Side-chain requirements for a minibinder against ribosomal protein Mrp17

The site on 37S ribosomal protein Mrp17 from Taphrinales poses a mixed chemical problem. A strand edge presents backbone groups for hydrogen bonding, while the neighboring helix intersperses nonpolar residues with charged ones, so a partner must cover hydrophobic surface without leaving polar groups buried and unpaired.

Target sequence: MVLYELICLTRAQLTDTTVREIAKTAGATVINNGGVVRSIEDWGHRVLPKPIKKYQSKHDEARYFLMRFDTNPRVQKDLSLTIKLDPRVLRHSVVKLGERLDQIQLHKQPGS

Starting 69-residue binder: QKEKKYKISDNISMSVLQKKNEYYYTFYINFGRFKEIILVKMPDGFSSSVKDVAEDLAEEIVKEAKKKQ

Predicted structure:
Amino acid sequence: MVLYELICLTRAQLTDTTVREIAKTAGATVINNGGVVRSIEDWGHRVLPKPIKKYQSKHDEARYFLMRFDTNPRVQKDLSLTIKLDPRVLRHSVVKLGERLDQIQLHKQPGS
Amino acid sequence: QKEKKYKISDNISMSVLQKKNEYYYTFYINFGRFKEIILVKMPDGFSSSVKDVAEDLAEEIVKEAKKKQ
Repeated sequence: MVLYELICLTRAQLTDTTVREIAKTAGATVINNGGVVRSIEDWGHRVLPKPIKKYQSKHDEARYFLMRFDTNPRVQKDLSLTIKLDPRVLRHSVVKLGERLDQIQLHKQPGS
Repeated sequence: QKEKKYKISDNISMSVLQKKNEYYYTFYINFGRFKEIILVKMPDGFSSSVKDVAEDLAEEIVKEAKKKQ
């Protein structure tokens, strides 16, 4: 098991239901393959410092979410390919965090 | 900084804490000896979509755990 961080930038005009489906698919892929979803962060809509060109369109804005999860590298690669092929996703990145125990502190509240 | 706790289902509970301009949700998943947590962080005034994602995933975790019985 390896700890990963996914940052996903979706088309800005997507409904909350559609963004929910994208994020749910990512998390469910992890869970259904024996992994653990640790956290999800909503970063909201953000104006991009550099527009993203995809499908012959310029995108000046995106909806960001972040997910941290534990899985094996094979599942991570399969998940990344699925996200890359999704036309609603403008960009994504996955970073290996290793074994960060402060991410495991998901059951601790800030200031405890 | 008042934490409120809610029962979502037999195996899932949730707490919410507002701290400054952010909301922190914690989903607790319990069945048998199995315990798991999903944390959610959202800015104040944002939609609840990622909170709903975490709830959906908590339900998926319970479903997957029941298949292993």

All structures and outcomes here are computational predictions, and none has been checked by experiment. Initially, the binder's fourth strand pairs with target R38, I40 and D42, and its helix lies along the target helix from D16 to N32. Each trial mutates the parent, the best binder up to that point.

Trial 1 changes K to H at position 41, which pairs with the backbone of target I40 and D42, and D to E at position 56, which forms a salt bridge with target R20. The pair is computed to be unfavorable. Strand pairing survives, but the longer acid bridges to target K24 instead, a shift that may contribute to the loss.

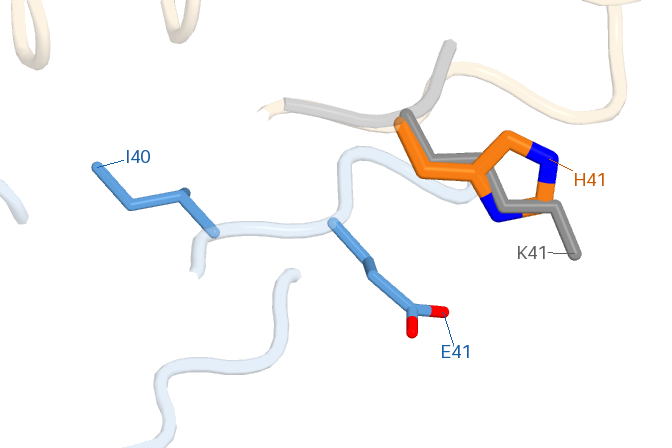
K to H at position 41 is shown near target I40 and E41, with the old side chain gray, the new one orange and target residues blue. The close-ups each come from a single predicted structure, whose polar contacts are dashed; the discussion ignores those that don't recur across predictions.

Trial 2 makes V to F at position 40, P to H at position 43 and V to K at position 50. The first two sites only graze the target, whereas binder V50 rests against target I40 and D42. The result is computed to be strongly unfavorable, and no reliable binding geometry emerges. Burying a charge beside target I40 is one plausible cause.

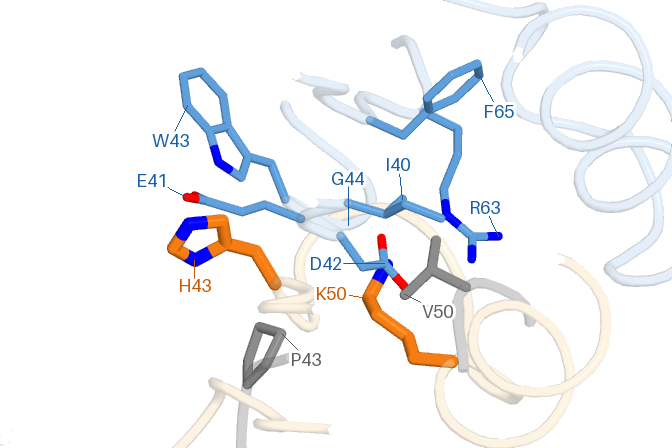
V to K at position 50 and P to H at position 43 are overlaid on the parent's pose near target I40, D42 and W43.

Trial 3 alters the binder strand: E to G at position 36, which touches target V36, and L to E at position 39, which touches target S39. This combination is computed to be strongly unfavorable. Both contacts vanish, although position 39 keeps its backbone hydrogen bonds. Glycine's flexibility may weaken the strand.

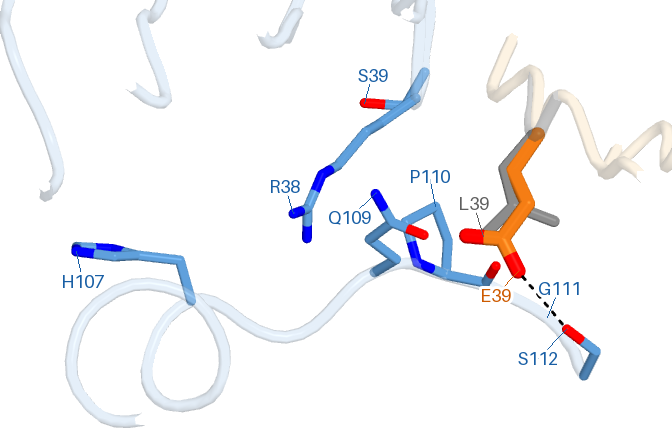
L to E at position 39 appears beside target R38 and S39.

Trial 4 combines S to R at position 47, E to P at position 60 and I to N at position 61. The serine hydrogen-bonds to target D16 and R63, the glutamate to target N32, and the isoleucine touches target I31. Together the mutations are computed to be highly unfavorable. The binder's placement becomes uncertain, perhaps because proline disrupts the helix and asparagine replaces a nonpolar contact.

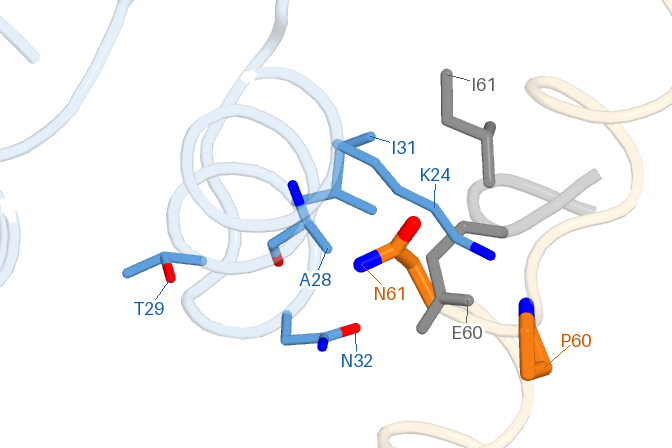
I to N at position 61 and E to P at position 60 are overlaid on the parent's pose near target I31 and N32.

Trial 5 pairs E to S at position 3, outside the interface, with D to Q at position 56, the partner of target R20. The effect is computed to be strongly unfavorable. Glutamine still touches target K24 but cannot form the salt bridge, which suggests that negative charge matters here.

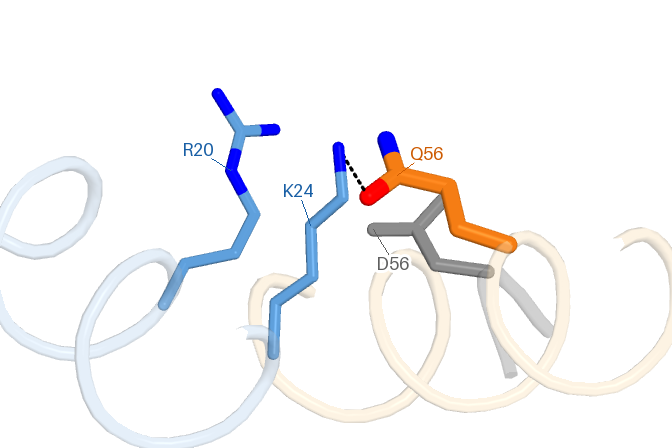
D to Q at position 56 is shown with target R20 and K24.

Trial 6 introduces A to R at position 54, which brushes target I40, and I to V at position 61, which meets target I31. This variant is computed to be highly unfavorable and has no dependable docked structure. Arginine may be too large for the space alanine occupies, and valine offers less nonpolar surface.

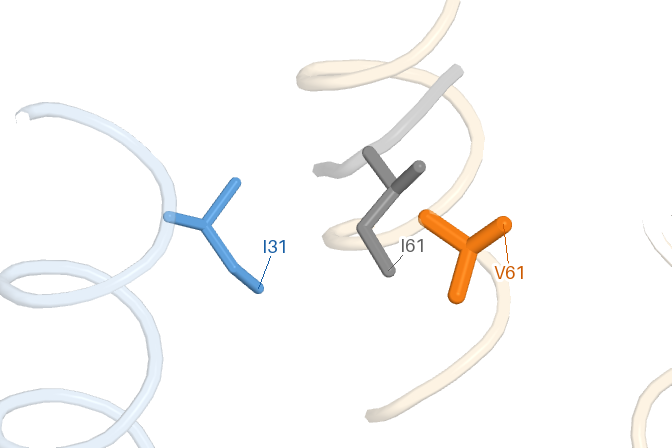
I to V at position 61 is overlaid on the parent's pose beside target I31.

Trial 7 makes L to N at position 17, D to T at position 52 and E to G at position 60. The leucine has no consistent target contact, while the acids meet target R20 and N32, respectively. The set is computed to be strongly unfavorable. Its contacts cannot be assigned, but losing a hydrophobic residue and weakening the helix could destabilize the binder's fold.

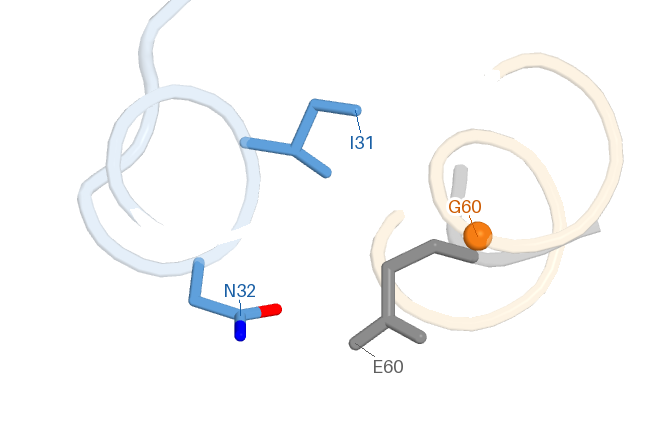
E to G at position 60 is overlaid on the parent's pose near target I31 and N32.

Trial 8 changes D to S at position 52, which touches target R20, and V to I at position 53, which sits against target R20, A23 and I40. The outcome is computed to be strongly unfavorable. Both sites keep their partners, but binder F46 leaves target G44 and binder K41 approaches the like-charged target R68. Extra bulk at position 53 may shift the binder.

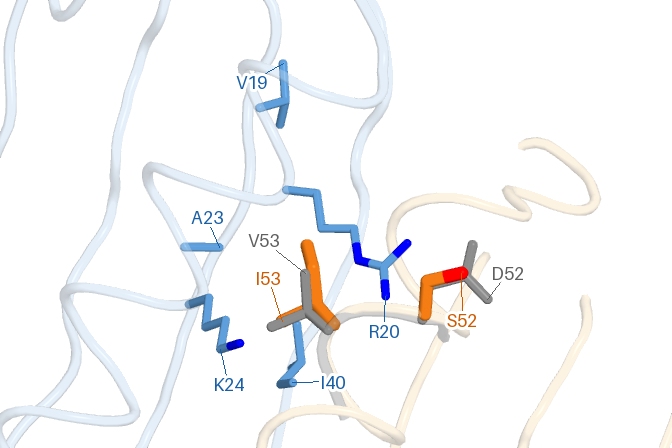
V to I at position 53 and D to S at position 52 appear with target R20, A23 and I40.

Trial 9 combines L to E at position 39, beside target S39, with V to A at position 53, against target R20, A23 and I40. The pair is computed to be favorable and becomes the parent. Binder E39 retains the strand pairing, A53 trades target I40 for K24, and binder P43 gains target W43. A smaller residue at position 53 may let the helices fit better, although neither mutation is tested alone.

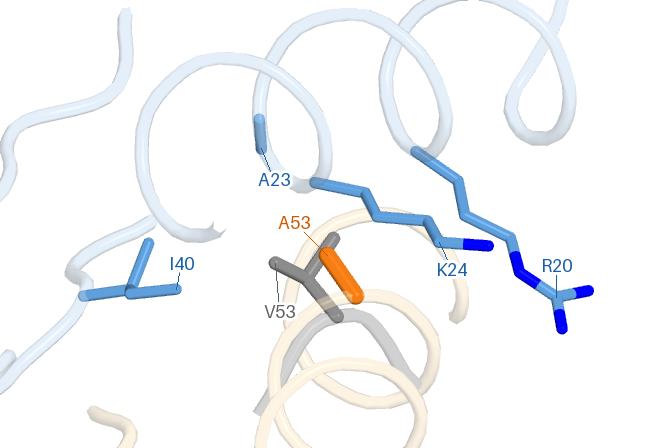
V to A at position 53 is shown among target R20, A23, K24 and I40.

Trial 10 makes M to K at position 42, E to I at position 60 and K to R at position 67. The methionine grazes target D42, the glutamate hydrogen-bonds to target N32, and the lysine has no lasting contact. The combination is computed to be highly unfavorable, leaving the complex poorly defined. Isoleucine's side chain cannot supply that hydrogen bond, which may be part of the cost.

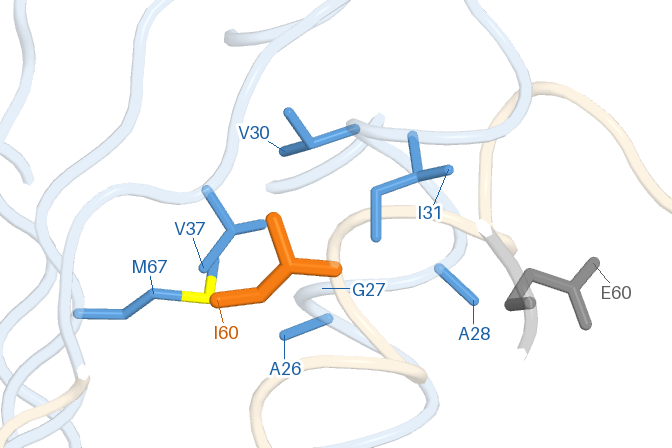
E to I at position 60 is overlaid on the parent's pose near target G27, A28 and I31.

Trial 11 changes V to I at position 50, against target I40 and D42, and E to V at position 64, at the fringe of target I31 and N32. These mutations are computed to be strongly unfavorable. No trustworthy contacts remain to explain why, though valine suits a helix less well than glutamate.

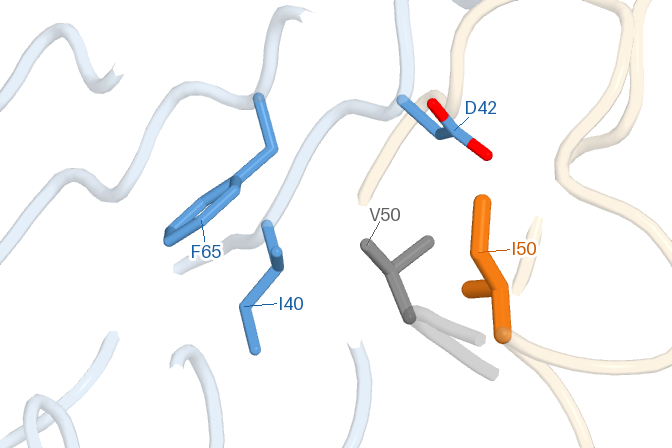
V to I at position 50 is overlaid on the parent's pose near target I40, D42 and F65.

Trial 12 joins V to F at position 40, marginally touching target I40, with D to L at position 56, which engages target R20 and K24. The variant is computed to be strongly unfavorable and cannot be placed reliably. Leucine cannot form a salt bridge, and phenylalanine, also present in trial 2, may crowd its surroundings.

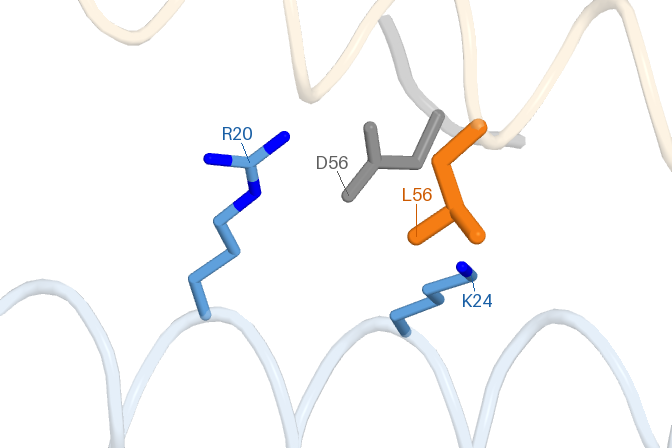
D to L at position 56 is overlaid on the parent's pose beside target R20 and K24.

Trial 13 makes S to A at position 47, now hydrogen-bonded to target D42 and R63, and V to F at position 50, against target I40 and D42. The change is computed to be highly unfavorable, with no settled binding mode. Loss of the hydroxyl, an oversized ring, or both could be responsible.

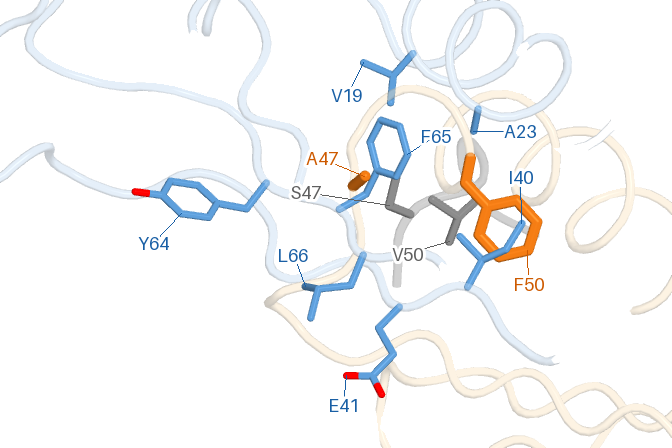
V to F at position 50 and S to A at position 47 are overlaid on the parent's pose near target V19, I40 and F65.

Trial 14 introduces E to V at position 39, paired with target R38 and I40, and S to H at position 49, which touches target D16 and V19. This pair is computed to be strongly unfavorable, and its docking is uncertain. Because valine generally suits strands, crowding by histidine seems the likelier cause.

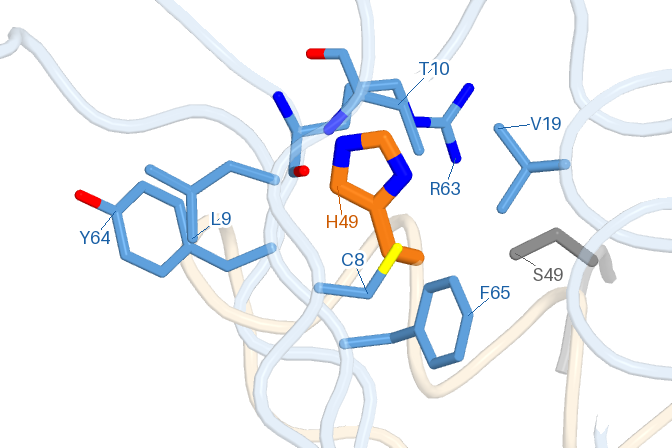
S to H at position 49 is overlaid on the parent's pose near target V19, R63 and F65.

Trial 15 combines P to R at position 43, V to I at position 50 and L to I at position 57. On the target, the proline touches W43, the valine I40 and D42, and the leucine K24, G27, A28 and I31. The set is computed to be favorable and is carried forward. Binder R43 has no stable partner, but I50 adds target V19 and F65, binder I57 exchanges target A28 for V37, and binder F46 settles against target D42, W43 and G44. Fuller nonpolar packing probably helps, although trial 11 shows that isoleucine at position 50 does not guarantee a gain.

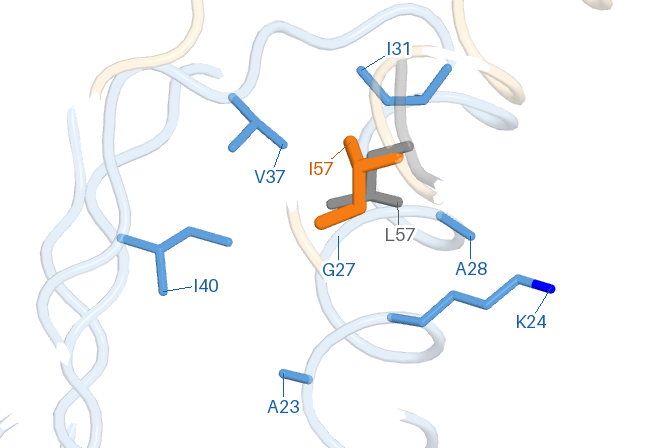
L to I at position 57 appears with target K24, G27, A28, I31 and V37.

Trial 16 makes D to L at position 52, beside target R20, and I to L at position 57, against target K24, G27, I31 and V37. The effect is computed to be essentially neutral, so the parent stays. Binder L52 still touches target R20, and binder L57 regains target A28 in place of V37. Both substitutions appear tolerated, unless their effects cancel.

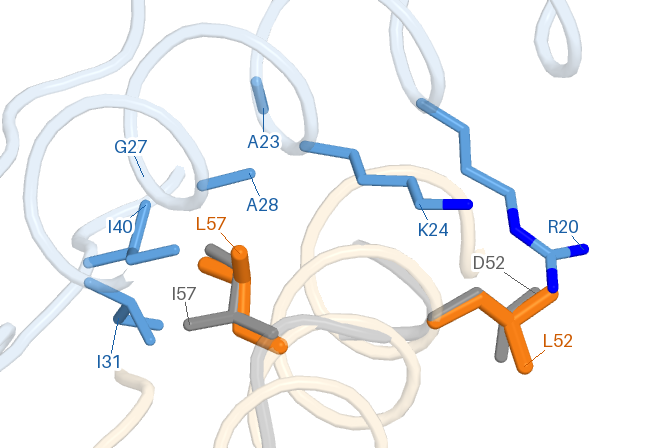
I to L at position 57 and D to L at position 52 are shown with target R20, K24, A28 and I31.

The best design comes from trial 15 and is computed to be far more favorable than the start, with a confidently predicted interface. It carries E39 and A53 from trial 9, together with R43, I50 and I57.

Final binder: QKEKKYKISDNISMSVLQKKNEYYYTFYINFGRFKEIIEVKMRDGFSSSIKDAAEDIAEEIVKEAKKKQ

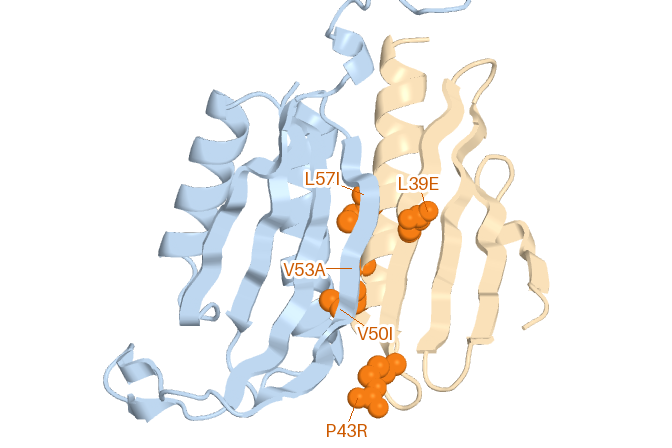
The final complex shows the target in pale blue and the binder in pale orange, with side chains that differ from the start as orange spheres.

The predictions favor a binder that pairs its backbone at positions 39 and 41 with target R38, I40 and D42, and presents a closely fitted helix. That helix has medium aliphatic residues at positions 50, 57 and 61 to cover target V19, I31, V37, I40 and F65, and a small residue at position 53 opposite target A23. The favored polar groups are aspartate at position 56 for target R20, glutamate at position 60 for target N32, and serines at positions 47 and 49 near target D16 and R63. Because mutations come in groups, these individual preferences remain inferences. On the same basis, the predictions argue against charge or an aromatic ring at position 50, added bulk at positions 40, 49, 53 and 54, a neutral residue at position 56, and glycine or proline replacing the contact residues at positions 36 and 60.